Design review of an antibody Fv against an MSS4 homolog

An aspartate in a surface loop stood out at this site on the guanine nucleotide exchange factor MSS4 homolog from Mandibulata. In the starting Fv, CDR-H2 gathered around it, while CDR-H3 and the VL loops covered nearby strands and helices. All structures and binding changes described here were predicted by computation, and none was measured.

Target sequence: MDINNTSIPESDNDEGLIKNGRNALIVRCQRCQSSIIRPGKAVYVLKQHFLPYMKPKTDSNDPAGGEVIPKFWQVDDIYEFENVGFSNTVGSTKYLTCADCEIGPIGIHDTSSKISYVALDRVKYQ

Starting Fv: VH: QVQLVQSGAEVKKPGASVKVSCKASGYDFTFNIFHWVRQAPGQGLEWMGRILPNNGKTKYAPRLQDRVTMTRDTSTSTVYMELSSLRSEDTAVYYCARQNRLSLEFELYWGQGTTVTVSS VL: DVVMTQSPLSLPVTLGQPASISCKSSQSIVWFGLFSQLNWFQQRPGQSPRRLIYEASNRASGVPDRFSGSGSGTDFTLKISRVEAEDVGVYYCMQTFDFPGTFGQGTRLEIK

Predicted structure:
């Protein structure tokens, strides 16, 4: 292993989160802790995708920013979700939010593939 | 297809309580949001609150939160709205409305309404 | 609470002519800078309400294309390109952006 490979293990917020390539724990809302994905229902994937910064729904102001998220829970069937909400469509995607407290975006749903992706670092794992 | 059946009309005296039921179709009950909306005679619509049947969590309109309770029974696919300390101004038609929160087509279905009359 | 103000409150229209209803919110109701949380409902006499428009401009399933919605921010409009007899009723806008959800006062559309 050279120095370039050591940066991959620093995604260690993954420790204990992944079992057999799937979420080992319940995926929960960071704000209200409502269950979003039950154990084993999502596949861990590396995927680069820009998301606006997370904010409560009532924060009306702009914008300005977001971040590229590299790690997601992939959910192939929206009926595997428990407490997720969808925005309306932007281009070919919808944003995902917590259905209970509406904080988000926590991920995206691709309307053409019907596949959803929840950001590992925008959820909680209790 | 999709059907919401509400309980029948009620006549109540001031100070009493009323509990209105709304029975929904089957197996997708827990993926819904149920809203309650009322309409006084000749007046507009007033949102009262909503319940998430999967976890029972509620949000109530602030004007009503001291008097309204919403519950559900997942075994019968039924939601309930109870309004206590009734006043004459609570005379209205009470509607339940169902939204499937996982529907990408934003469907919304309304019950037939339940007339509640509060008179002395 | 977000106050939704409709105008006009009474709208007599000649059959076959266009109609336009305004709805203004007391604050911006745009989620993520993109999604206007504004719905339009129609209530025909003696019936339960039905949703015509969601997200300001999207027609709900089964709604005729003579209905259209537009606007963003705080100013929204429902248009009927050619009023038909079955369009008689009361039209409500509703915001779902901020808790609690609130309706406009309603616009009664009548054929004159």

Numbering runs sequentially along each chain rather than by an antibody scheme. Binder residues are marked VH or VL, and unmarked residues belong to the target. Each variant was built on and compared with the reference, the best design up to that point.

1. VH L102P was combined with VL F97H. The leucine had rested against I78 and Y79, and the phenylalanine against K57 and T58. The variant was predicted to bind less strongly than the reference and was dropped. Proline kept only Y79, while histidine traded the ring's packing for a hydrogen bond to the K57 backbone. VL L34 also lost V90, and VL D98 lost T58. Reduced nonpolar contact was a likely cause, though either swap could have been responsible.

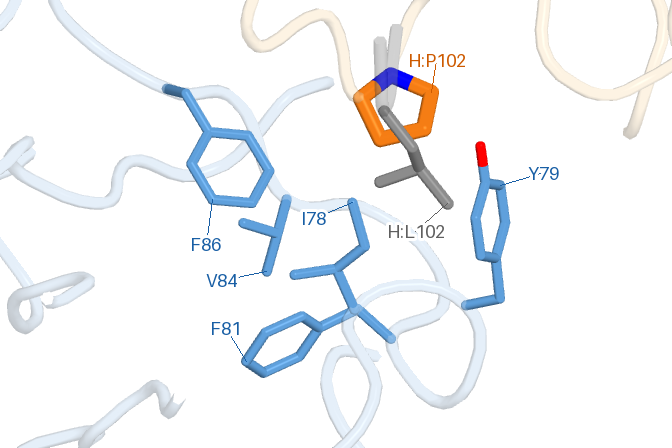
VH L102P beside target I78, Y79 and F81, with the old side chain gray, the new one orange and target residues blue. In every panel, a dashed line is a polar contact in that particular model; the description keeps to bonds found in a majority of the models.

2. VH R50N replaced a CDR-H2 arginine that had hydrogen-bonded to the backbone of D100, the loop aspartate. The modelled grip neither tightened nor loosened, and the reference stood. The shorter asparagine made no lasting contact with the target, which suggested that the arginine's bond contributed little.

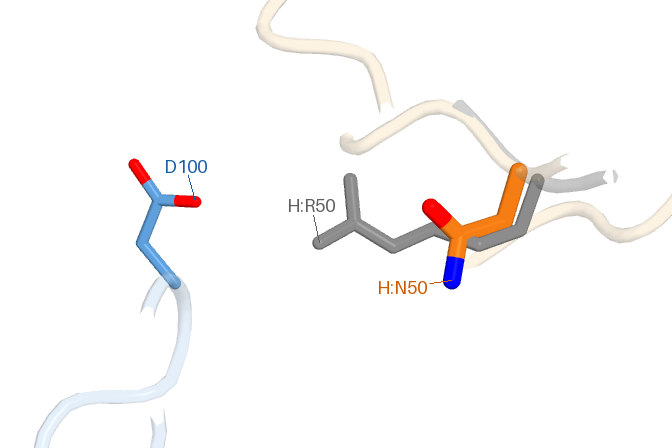
VH R50N beside target D100.

3. VL S28L changed a CDR-L1 serine that had no stable partner on the target. Predicted affinity increased greatly, and the variant became the reference. Leucine settled against N61, and the neighboring backbone formed new hydrogen bonds, from VL V30 to N61 and from VL F32 to S60, although VL F35 lost Y95. The larger side chain probably helped seat CDR-L1 along this target loop.

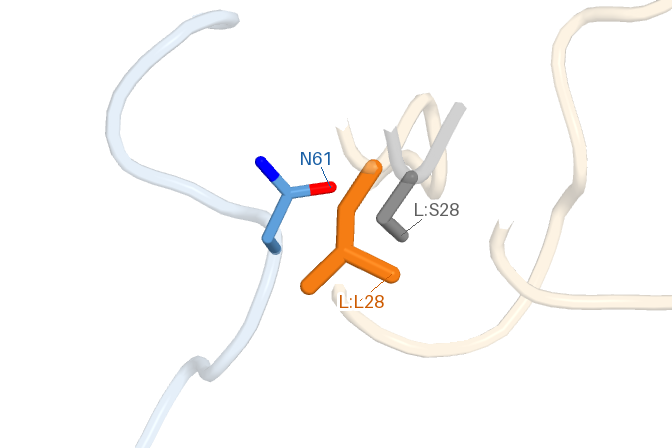
VL S28L beside target N61.

4. VH R101K came with VL G101R. In the reference, the VH arginine had bonded to the E82 backbone, and the VL glycine had made no persistent contact. As a result of the pair, computed affinity was gained, and both swaps were carried forward. The new lysine lay against A99. The new arginine formed a salt bridge with E102, though it also sat near the positive charge of K57. That bridge may have outweighed the repulsion, but neither swap was tried alone.

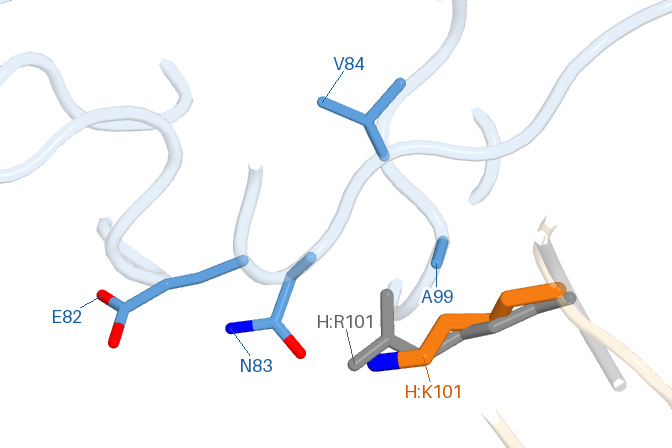
VH R101K among target E82, N83, V84 and A99.

5. VH L52N replaced a leucine that had leaned on D100. Introduced into the binder, it improved the predicted affinity and joined the reference. Asparagine stayed against D100 and hydrogen-bonded to both it and N83. Nearby, VH N54 gained a bond to E82, and VH N55 to S34. An amide of about leucine's size probably suited this polar patch because it could satisfy groups that a hydrocarbon merely covered.

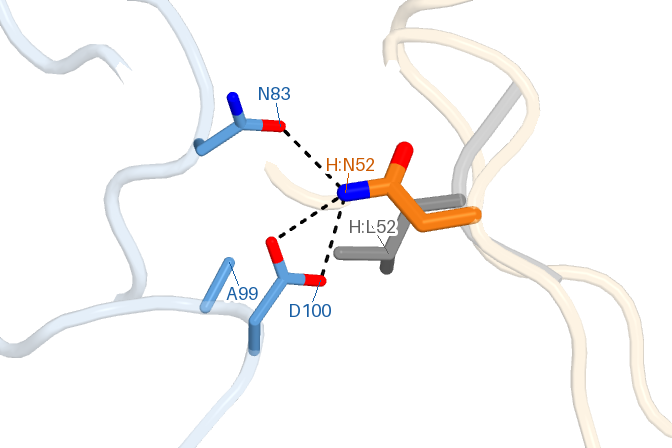
VH L52N among target N83, A99 and D100.

6. VH L104V shortened a CDR-H3 side chain that had touched F86 and K94. The variant seemed, in the model, to bind about as strongly as the reference, and it was not kept. Valine retained both partners and added S87 and N88, while VL F35 lost T89 and the VL L28 backbone lost its bond to N61. This surface apparently accepted either branched aliphatic residue.

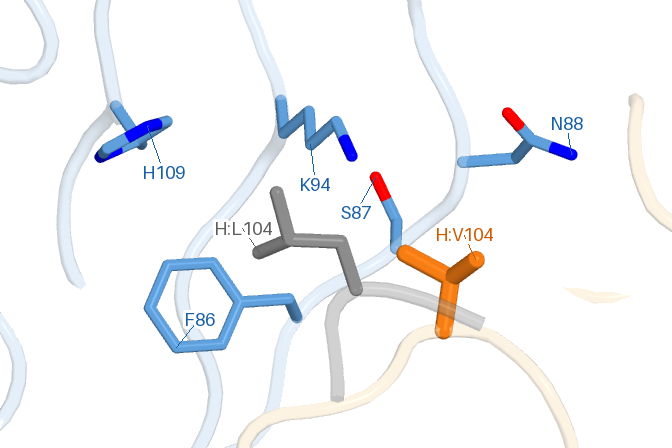
VH L104V among target F86, S87, N88 and K94.

7. VH F31M replaced the CDR-H1 ring that had lain against Y79. The predicted grip was no tighter and no looser, so phenylalanine stayed. Methionine met the same tyrosine, suggesting that a flexible nonpolar chain could serve there as well as an aromatic ring.

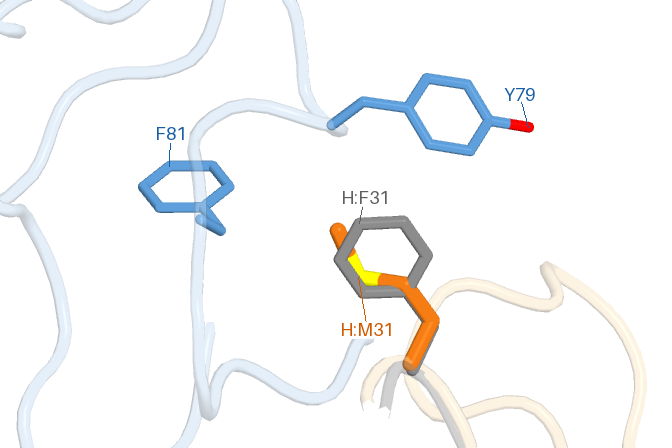
VH F31M beside target Y79 and F81.

8. VL F35T/F97E exchanged two phenylalanines, the first spanning S87 through V90 and the second touching K57, T58 and N61. Computed affinity decreased relative to the reference, and the pair was set aside. Threonine reached only N88, to which it hydrogen-bonded, and glutamate merely grazed K57 despite their opposite charges. VL L28 also came away from N61. New contacts elsewhere in CDR-L1 apparently could not repay the lost packing, though the cost could not be divided between the swaps.

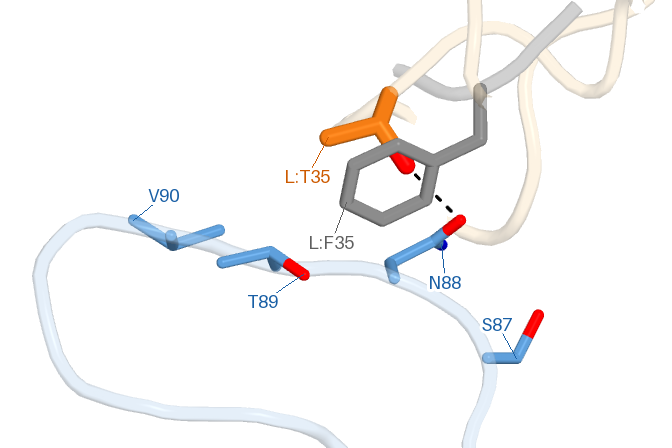
VL F35T along target S87, N88, T89 and V90.

9. VL F32L altered a residue whose ring had nestled among S87, Y95, T97, G104 and P105, and whose backbone had bonded to S60. Predicted affinity was neither gained nor lost as a result, and the reference was unchanged. Leucine kept Y95, P105 and the main-chain pairing with S60. Neighbors may have made up for its smaller footprint, as VL G33 bonded to the N61 backbone, VL F35 reached Y95 and VL F99 met E102.

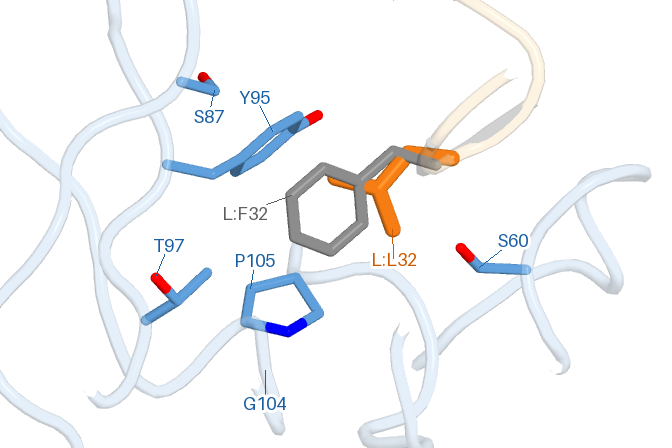
VL F32L among target S60, Y95, T97 and P105.

10. VL F97Y added a hydroxyl to the ring lying against K57, T58 and N61. In the binder, this swap conserved the modelled affinity and was not adopted. Tyrosine preserved that packing and hydrogen-bonded to N61 and the backbones of K57 and T58, while the VL L28 backbone bond to N61 disappeared. The new bonds may only have repaid the cost of removing water from these polar groups.

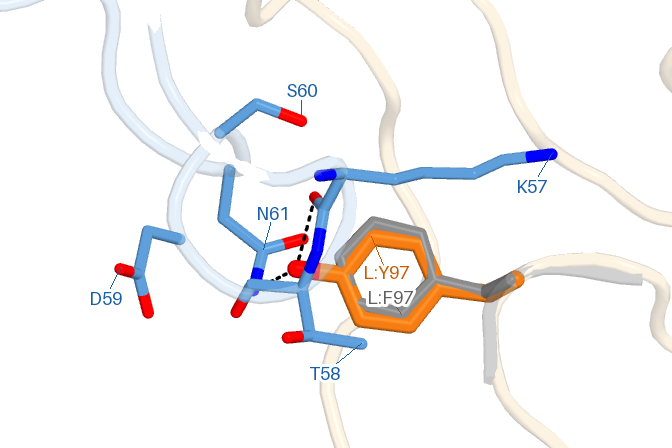
VL F97Y beside target K57, T58 and N61.

11. VH N55Y was paired with VL L28S. The asparagine had bonded to S34 and D100, and the leucine had held N61 through packing and a backbone hydrogen bond. The variant was expected to bind less strongly than the reference and was discarded. Tyrosine gave up the old partners for S35 and a bond to E82, and serine only brushed N61. Undoing the favorable swap of variant 3 plausibly explained the decline, leaving the tyrosine's own effect unresolved.

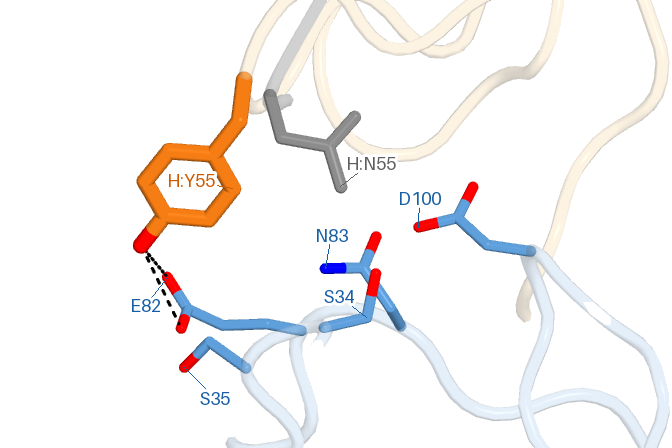
VH N55Y among target S34, S35, E82 and D100.

12. VL F32Y extended the ring that had sat among S87, Y95, T97, G104 and P105, with its backbone bonded to S60. The computed grip neither tightened nor loosened, and phenylalanine was retained. Tyrosine kept the same packing and the main-chain pairing with S60. Its hydroxyl seemed to fit without finding a partner on the target.

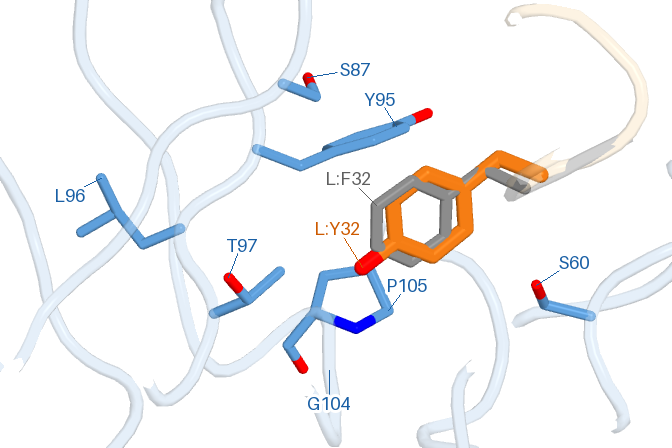
VL F32Y among target S60, S87, Y95, T97 and P105.

13. VH N54K/N55R put positive charges in place of two asparagines, the first bonded to E82 and N83 and the second to S34 and D100. Predicted affinity fell far below that of the reference, and both swaps were rejected. Lysine formed a salt bridge with E82, but the asparagines' hydrogen bonds were gone, and arginine lay close to the like charge of target R28. The broken network and the repulsion probably outweighed the bridge, although the share of each swap was unknown.

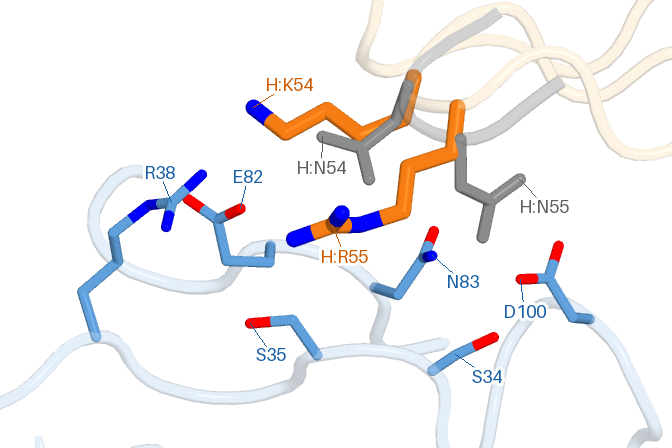
VH N54K/N55R among target S34, E82, N83 and D100.

14. VH L104V was combined with VL Y54F. The leucine had contacted F86 and K94, whereas the framework tyrosine had no regular contact with the target. The pair brought neither gain nor loss in modelled affinity and was not carried forward. Valine lay along F86, S87 and N88, and the phenylalanine likewise found no target partner. Together with variant 6, this suggested that the framework hydroxyl mattered little.

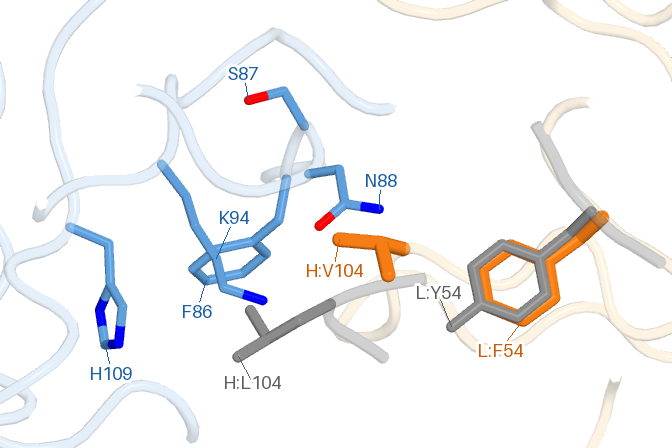
VH L104V and VL Y54F with target F86, S87, N88 and K94.

15. VH N52F replaced the asparagine that had sat against D100 and bonded to it and N83. Introduced into the binder, it severely compromised the predicted affinity, and the reference stood. The ring covered A99 and D100 but could not hydrogen-bond to them. The bonds from VH N54 to E82 and VH N55 to S34 also vanished, even as VH K57 gained a salt bridge with D100. Like the original leucine, phenylalanine probably left this polar patch poorly satisfied.

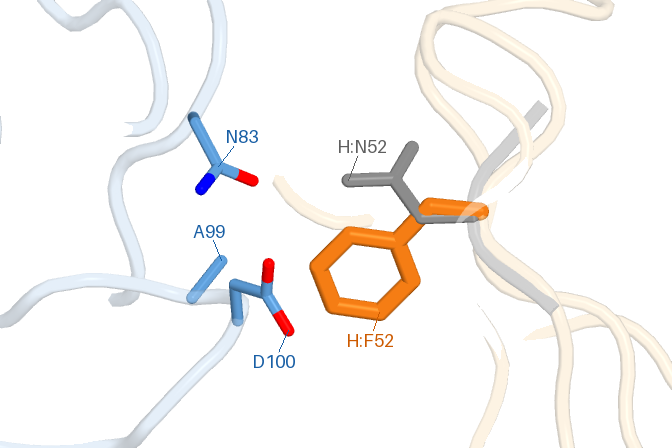
VH N52F among target N83, A99 and D100.

The best design overall was variant 5, which carried VH L52N/R101K and VL S28L/G101R. It was predicted to bind far more strongly than the starting Fv, and its interface was modelled with confidence.

Final Fv: VH: QVQLVQSGAEVKKPGASVKVSCKASGYDFTFNIFHWVRQAPGQGLEWMGRINPNNGKTKYAPRLQDRVTMTRDTSTSTVYMELSSLRSEDTAVYYCARQNKLSLEFELYWGQGTTVTVSS VL: DVVMTQSPLSLPVTLGQPASISCKSSQLIVWFGLFSQLNWFQQRPGQSPRRLIYEASNRASGVPDRFSGSGSGTDFTLKISRVEAEDVGVYYCMQTFDFPRTFGQGTRLEIK

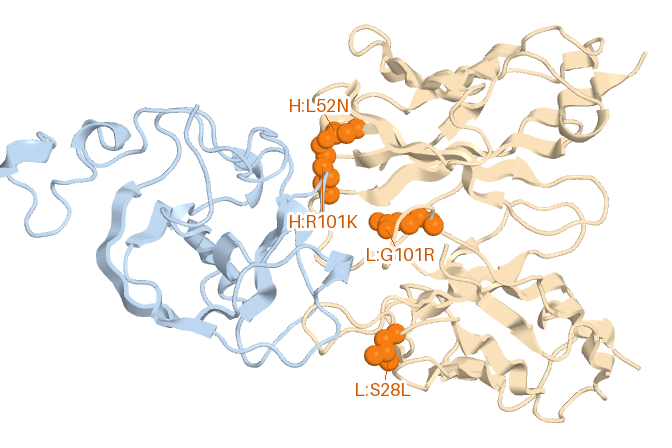
The whole final complex, with the target pale blue, the binder pale orange and side chains that differ from the start shown as orange spheres.

On the VH side, the predictions favored compact, neutral hydrogen-bonding residues facing D100, N83, E82 and S34. The evidence was clearest for asparagine at VH 52, with support from paired swaps for those at VH 54 and 55. On the VL side, they favored leucine at VL 28 against N61, with the CDR-L1 backbone bonded along S60 and N61. Lysine at VH 101 and arginine at VL 101, the latter facing E102, were favored as a pair.

The nonpolar contacts allowed more freedom: phenylalanine or methionine at VH 31, leucine or valine at VH 104, phenylalanine, tyrosine or leucine at VL 32, and phenylalanine or tyrosine at VL 97. Paired swaps also argued for keeping VH L102 and VL F35. The predictions disfavored trading these packing residues for proline or smaller polar side chains, and above all they disfavored a bulky hydrophobic residue at VH 52 or long positive side chains at VH 54 and 55 together.